Antibody Fv variants against a Streptomyces DUF6415 protein

The binder covered a helical stretch and the adjoining loop on its target, a DUF6415 family natural product biosynthesis protein from Streptomyces. All structures and binding outcomes here were computed, and none was measured.

Target: MNAADCPRPPSRLPALMTGDIPPLDLVTIRATARRALTERPQAMPRAEEIREITLTLRGHLELMLTEARERDGQEPGTTQWYRWTALIERTRTELDTGSGSGLYSAFTHMQALARTTNALVDFLDE

Starting Fv: VH: QVQLQQSGPRLVRPSQTLSLTCAISGDSITSENVFWSWIRQSPSRGLEWLGRTFYYGRWNNDYAVSVKSRITVNPDTSRNQFTLQLNSVTPEDTALYYCARLKILFYGPAFDYWGQGTLVTVSS VL: QSALTQPASVSGSPGQSITISCTGTSSDIGFSDFVTWYQQHPDKAPKVLLYYVNIRASGVSSRFSGSKSGNTASLTISGLQAEDQADYHCSSLDSNGLDVFGGGTKLTVL

Numbering runs sequentially along each chain. Binder residues are labelled heavy or light, and unlabelled residues belong to the target. At the start, heavy CDR-H2 faced the loop at D72, P76 and G77, CDR-H3 followed the helix from W81 to E94, and the light chain met T79, Y82 and R83. Each trial was made from the incumbent, the best design at that point.

1. With heavy L102->W/Y107->L in CDR-H3, predicted engagement with the target was impaired. Heavy L102 had rested against Y82 and heavy Y107 against R90, but the variant could not be placed reliably. Tryptophan may have crowded Y82, or leucine may have covered R90 poorly; the two effects were not separated.

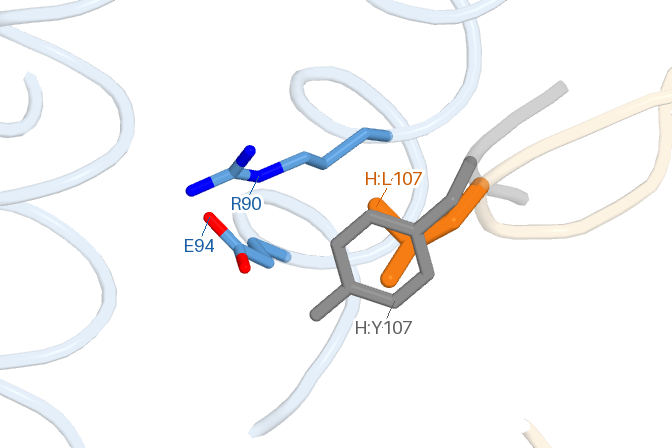
Heavy Y107->L near R90 and E94, with the old side chain gray, the new one orange and target residues blue. Only one of the repeated predictions is pictured each time, with dashes for its possible hydrogen bonds; some don't hold up in repeat predictions, and the text doesn't count them.

2. The predicted effect of heavy Y56->L on affinity was detrimental. This CDR-H2 tyrosine had hydrogen-bonded to D72 while lying against P76 and W81. No dependable pose emerged for the variant, plausibly because leucine offered neither the hydroxyl nor the flat ring.

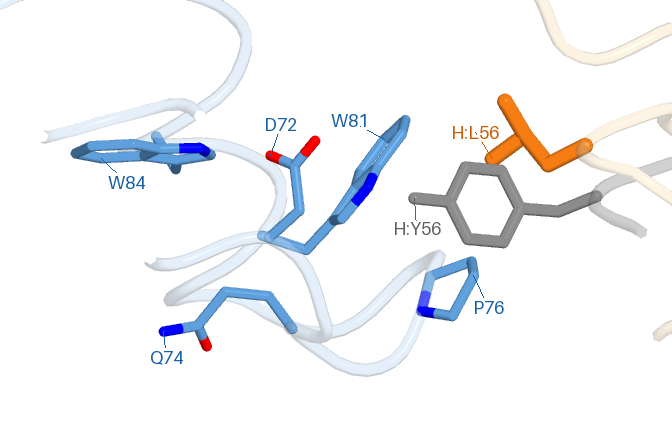
Heavy Y56->L, shown with D72, P76 and W81.

3. Modelling heavy F35->L in CDR-H1 suggested far better binding, and the variant became the incumbent. Leucine kept the contacts with W81 and Y82 and gave up G77. Elsewhere, heavy F54 reached W81 and heavy R58 formed a salt bridge with E75, while heavy N33 lost its hydrogen bond to E89 and heavy F106 left E94. The smaller hydrophobic side chain may have let CDR-H2 settle closer to the target.

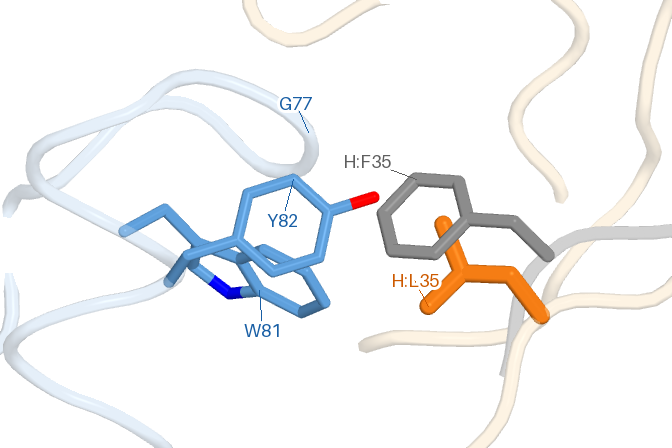
Heavy F35->L, shown with G77, W81 and Y82.

4. With heavy F54->D, binding was expected to fall far below the incumbent's. The CDR-H2 ring had covered P76, G77 and W81, and the variant's placement was uncertain. A short, charged aspartate probably suited this largely nonpolar patch badly, since burying a carboxylate costs it its water.

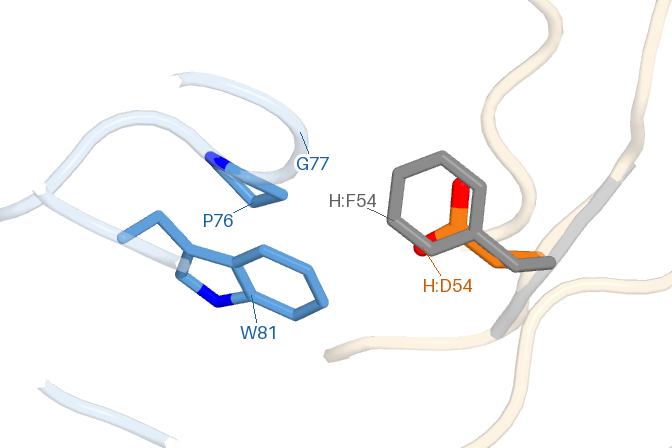
Heavy F54->D near P76, G77 and W81, with the variant laid onto the earlier design's pose.

5. Heavy N33->S/heavy L105->K/light G97->I yielded a far looser predicted binder. All three original residues had only grazed the target. In a shifted pose, heavy S33 met E89, the heavy K105 backbone hydrogen-bonded to Y82, and light I97 in CDR-L3 lay against G77, T78 and W81. Heavy K103 gained a salt bridge with E89, but heavy L35 left Y82 and heavy R52 lost its hydrogen bonds. The new contacts apparently did not repay the displacement, for which no single edit could be blamed.

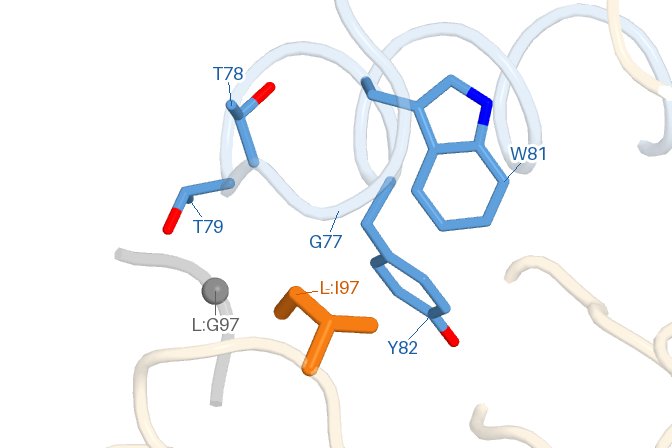
Light G97->I, shown with G77, T78, T79, W81 and Y82.

6. When the binder took on light F31->E, modelled engagement was about preserved, and the incumbent stayed. The CDR-L1 ring had rested on T79, whereas glutamate only brushed R83. The heavy F106 backbone gained a hydrogen bond to R90, so the ring's contact was perhaps either minor or compensated.

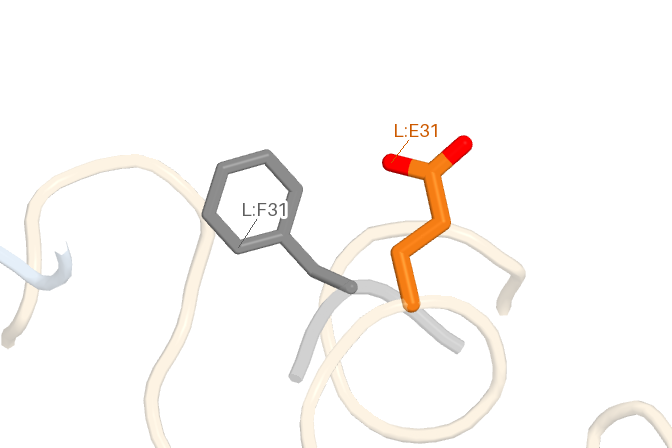
Light F31->E, with the old binder laid onto the new pose and no target residue close enough to draw.

7. The computed effect of heavy I104->M/Y107->F on affinity was detrimental. Methionine retained the isoleucine's contacts with W81, Y82, T85 and A86. Phenylalanine only skimmed A86 and R90, where tyrosine had leaned on R90, although heavy F106 regained E94. The cost could have come from the missing hydroxyl, from methionine's greater flexibility, or from both.

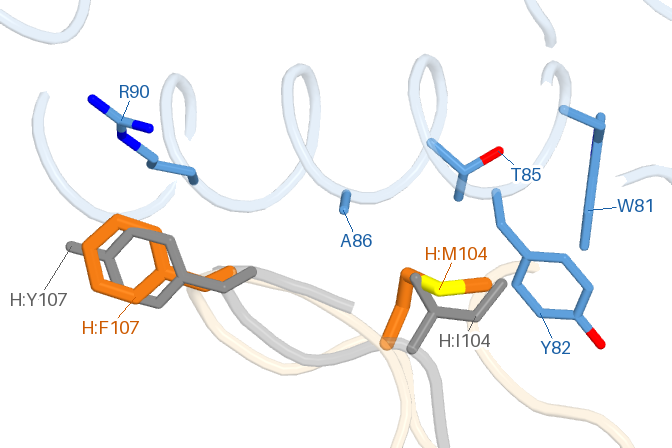
Heavy I104->M/Y107->F, shown with W81, Y82, T85, A86 and R90.

8. Modelling light F31->Y/S32->N suggested essentially unchanged binding, and neither edit was kept. Tyrosine sat on T79 as phenylalanine had, and asparagine, like serine, stayed at the fringe of T79 and R83. These conservative CDR-L1 changes seemed to offer the target nothing new.

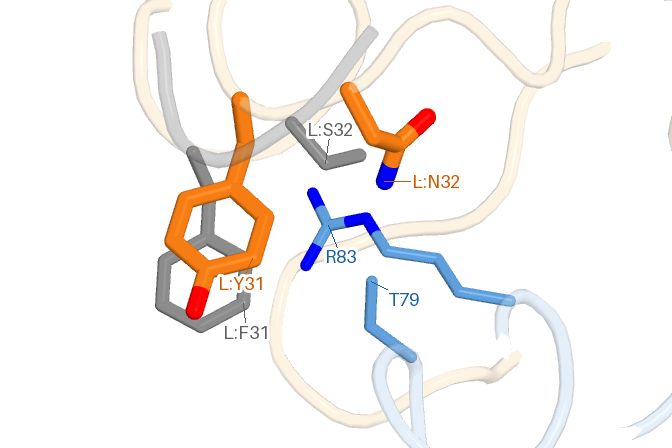
Light F31->Y/S32->N, shown with T79 and R83.

9. Heavy R52->L yielded a binder predicted to be roughly equivalent to the incumbent, which remained in place. The CDR-H2 arginine had hydrogen-bonded to Y82 and the G77 backbone, while leucine hardly reached Y82. New hydrogen bonds may have offset the loss: heavy N33 to E89, the light F31 backbone to R83, and the light G97 backbone to T79.

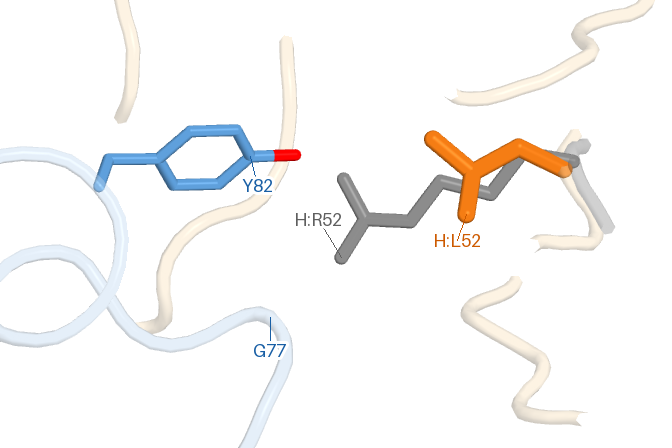
Heavy R52->L, shown with G77 and Y82.

10. With light G97->F, binding was expected to decrease sharply. This CDR-L3 glycine had sat just within reach of G77, T78, T79 and Y82, and the variant found no convincing pose. There was probably too little room for a large side chain, or the loop needed glycine's backbone freedom. Either reading fit the shifted pose that accompanied isoleucine in trial 5.

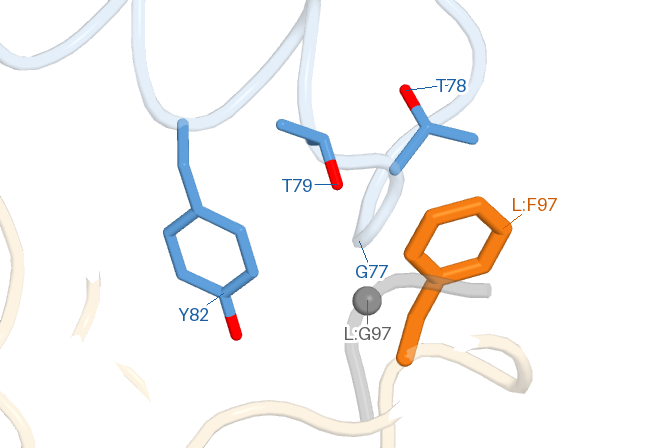
Light G97->F, shown with G77, T78, T79 and Y82.

11. When the binder took on heavy L105->D/heavy F106->L/light S95->T, predicted engagement was enhanced, and all three edits were carried forward. Heavy L106 kept the phenylalanine's contacts with R90 and T93 and added E89. Heavy D105 and light T95 remained marginal, like their predecessors. Heavy N33 gained contact with T85 and E89, including a hydrogen bond to the latter, while heavy Y107 came off R90. Closer engagement around E89 may have explained the gain.

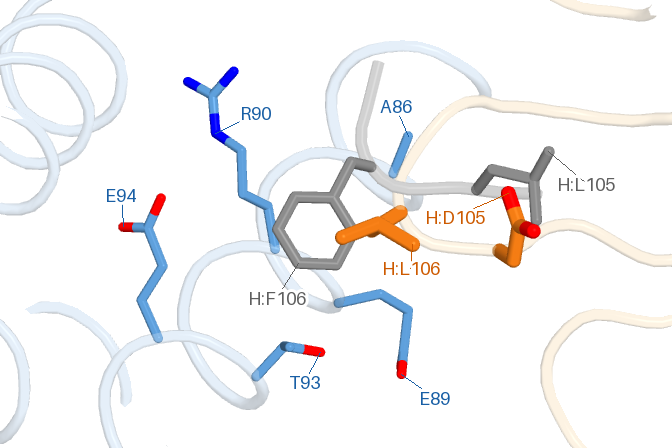
Heavy L105->D/F106->L, shown with A86, E89, R90, T93 and E94.

12. Little effect on affinity was expected from the reversion light T95->S, so the incumbent kept threonine. Either small hydroxyl residue in this CDR-L3 position only grazed T79. The gain in trial 11 therefore likely came from one or both heavy edits.

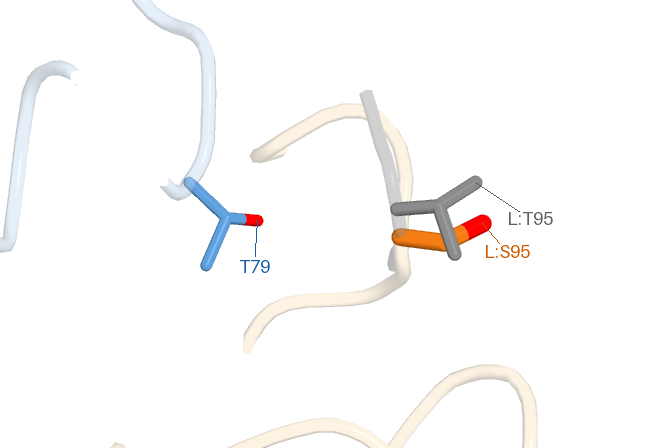
Light T95->S, shown with T79.

13. Modelling heavy L106->P/light S32->N suggested about the same binding, and the pair was not kept. Proline held E89 and R90 but lost the leucine's contact with T93, while light N32 settled against T79, which serine had only brushed. The edits may each have been neutral, or may have cancelled.

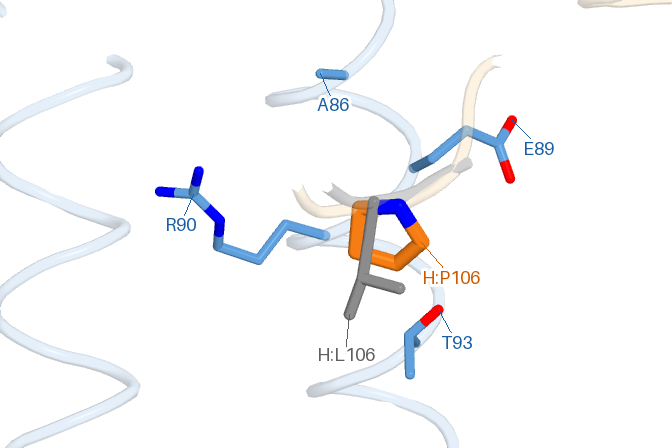
Heavy L106->P, shown with A86, E89, R90 and T93.

14. With heavy D105->L/L106->P, binding was expected to increase, and the variant became the incumbent. Proline covered E89, R90 and T93 as leucine had, and heavy L105, like aspartate, only skimmed A86 and E89. Heavy Y107 returned to R90 and hydrogen-bonded to it. Removing a negative charge near E89 may have helped, as trial 13 hinted, and proline may have stiffened CDR-H3, but neither edit was tested alone.

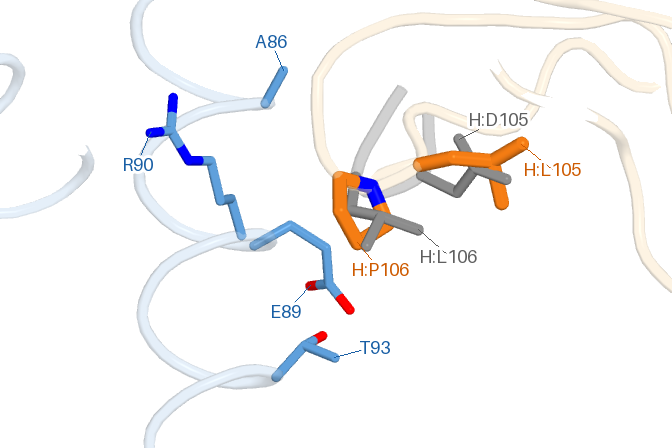
Heavy D105->L/L106->P, shown with A86, E89, R90 and T93.

The best design overall came from trial 14. It differed from the start by heavy F35->L/heavy F106->P/light S95->T, had a confidently modelled interface, and was predicted to bind far better.

Final Fv: VH: QVQLQQSGPRLVRPSQTLSLTCAISGDSITSENVLWSWIRQSPSRGLEWLGRTFYYGRWNNDYAVSVKSRITVNPDTSRNQFTLQLNSVTPEDTALYYCARLKILPYGPAFDYWGQGTLVTVSS VL: QSALTQPASVSGSPGQSITISCTGTSSDIGFSDFVTWYQQHPDKAPKVLLYYVNIRASGVSSRFSGSKSGNTASLTISGLQAEDQADYHCSSLDTNGLDVFGGGTKLTVL

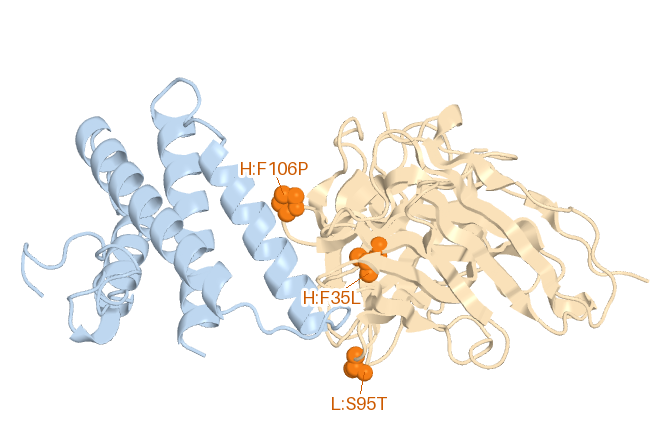
The whole final complex, with the target pale blue, the binder pale orange and side chains that differ from the start as orange spheres.

The predictions favored hydrophobic cover over W81 and Y82: heavy L35 and I104 on both, joined on Y82 by heavy L102 and P109 and light F34 and L93. Leucine was much preferred to phenylalanine at heavy 35. Around P76 they favored the aromatic heavy F54 and Y56, with heavy Y56 bonding to D72 and heavy R58 paired with E75. Near R90, the better designs had leucine or proline at heavy 106 and kept tyrosine at heavy 107, though these positions were only edited in combinations. Heavy 52 and light 31, 32 and 95 tolerated the replacements tried. The predictions argued against aspartate at heavy 54, leucine at heavy 56, and bulk in place of glycine at light 97.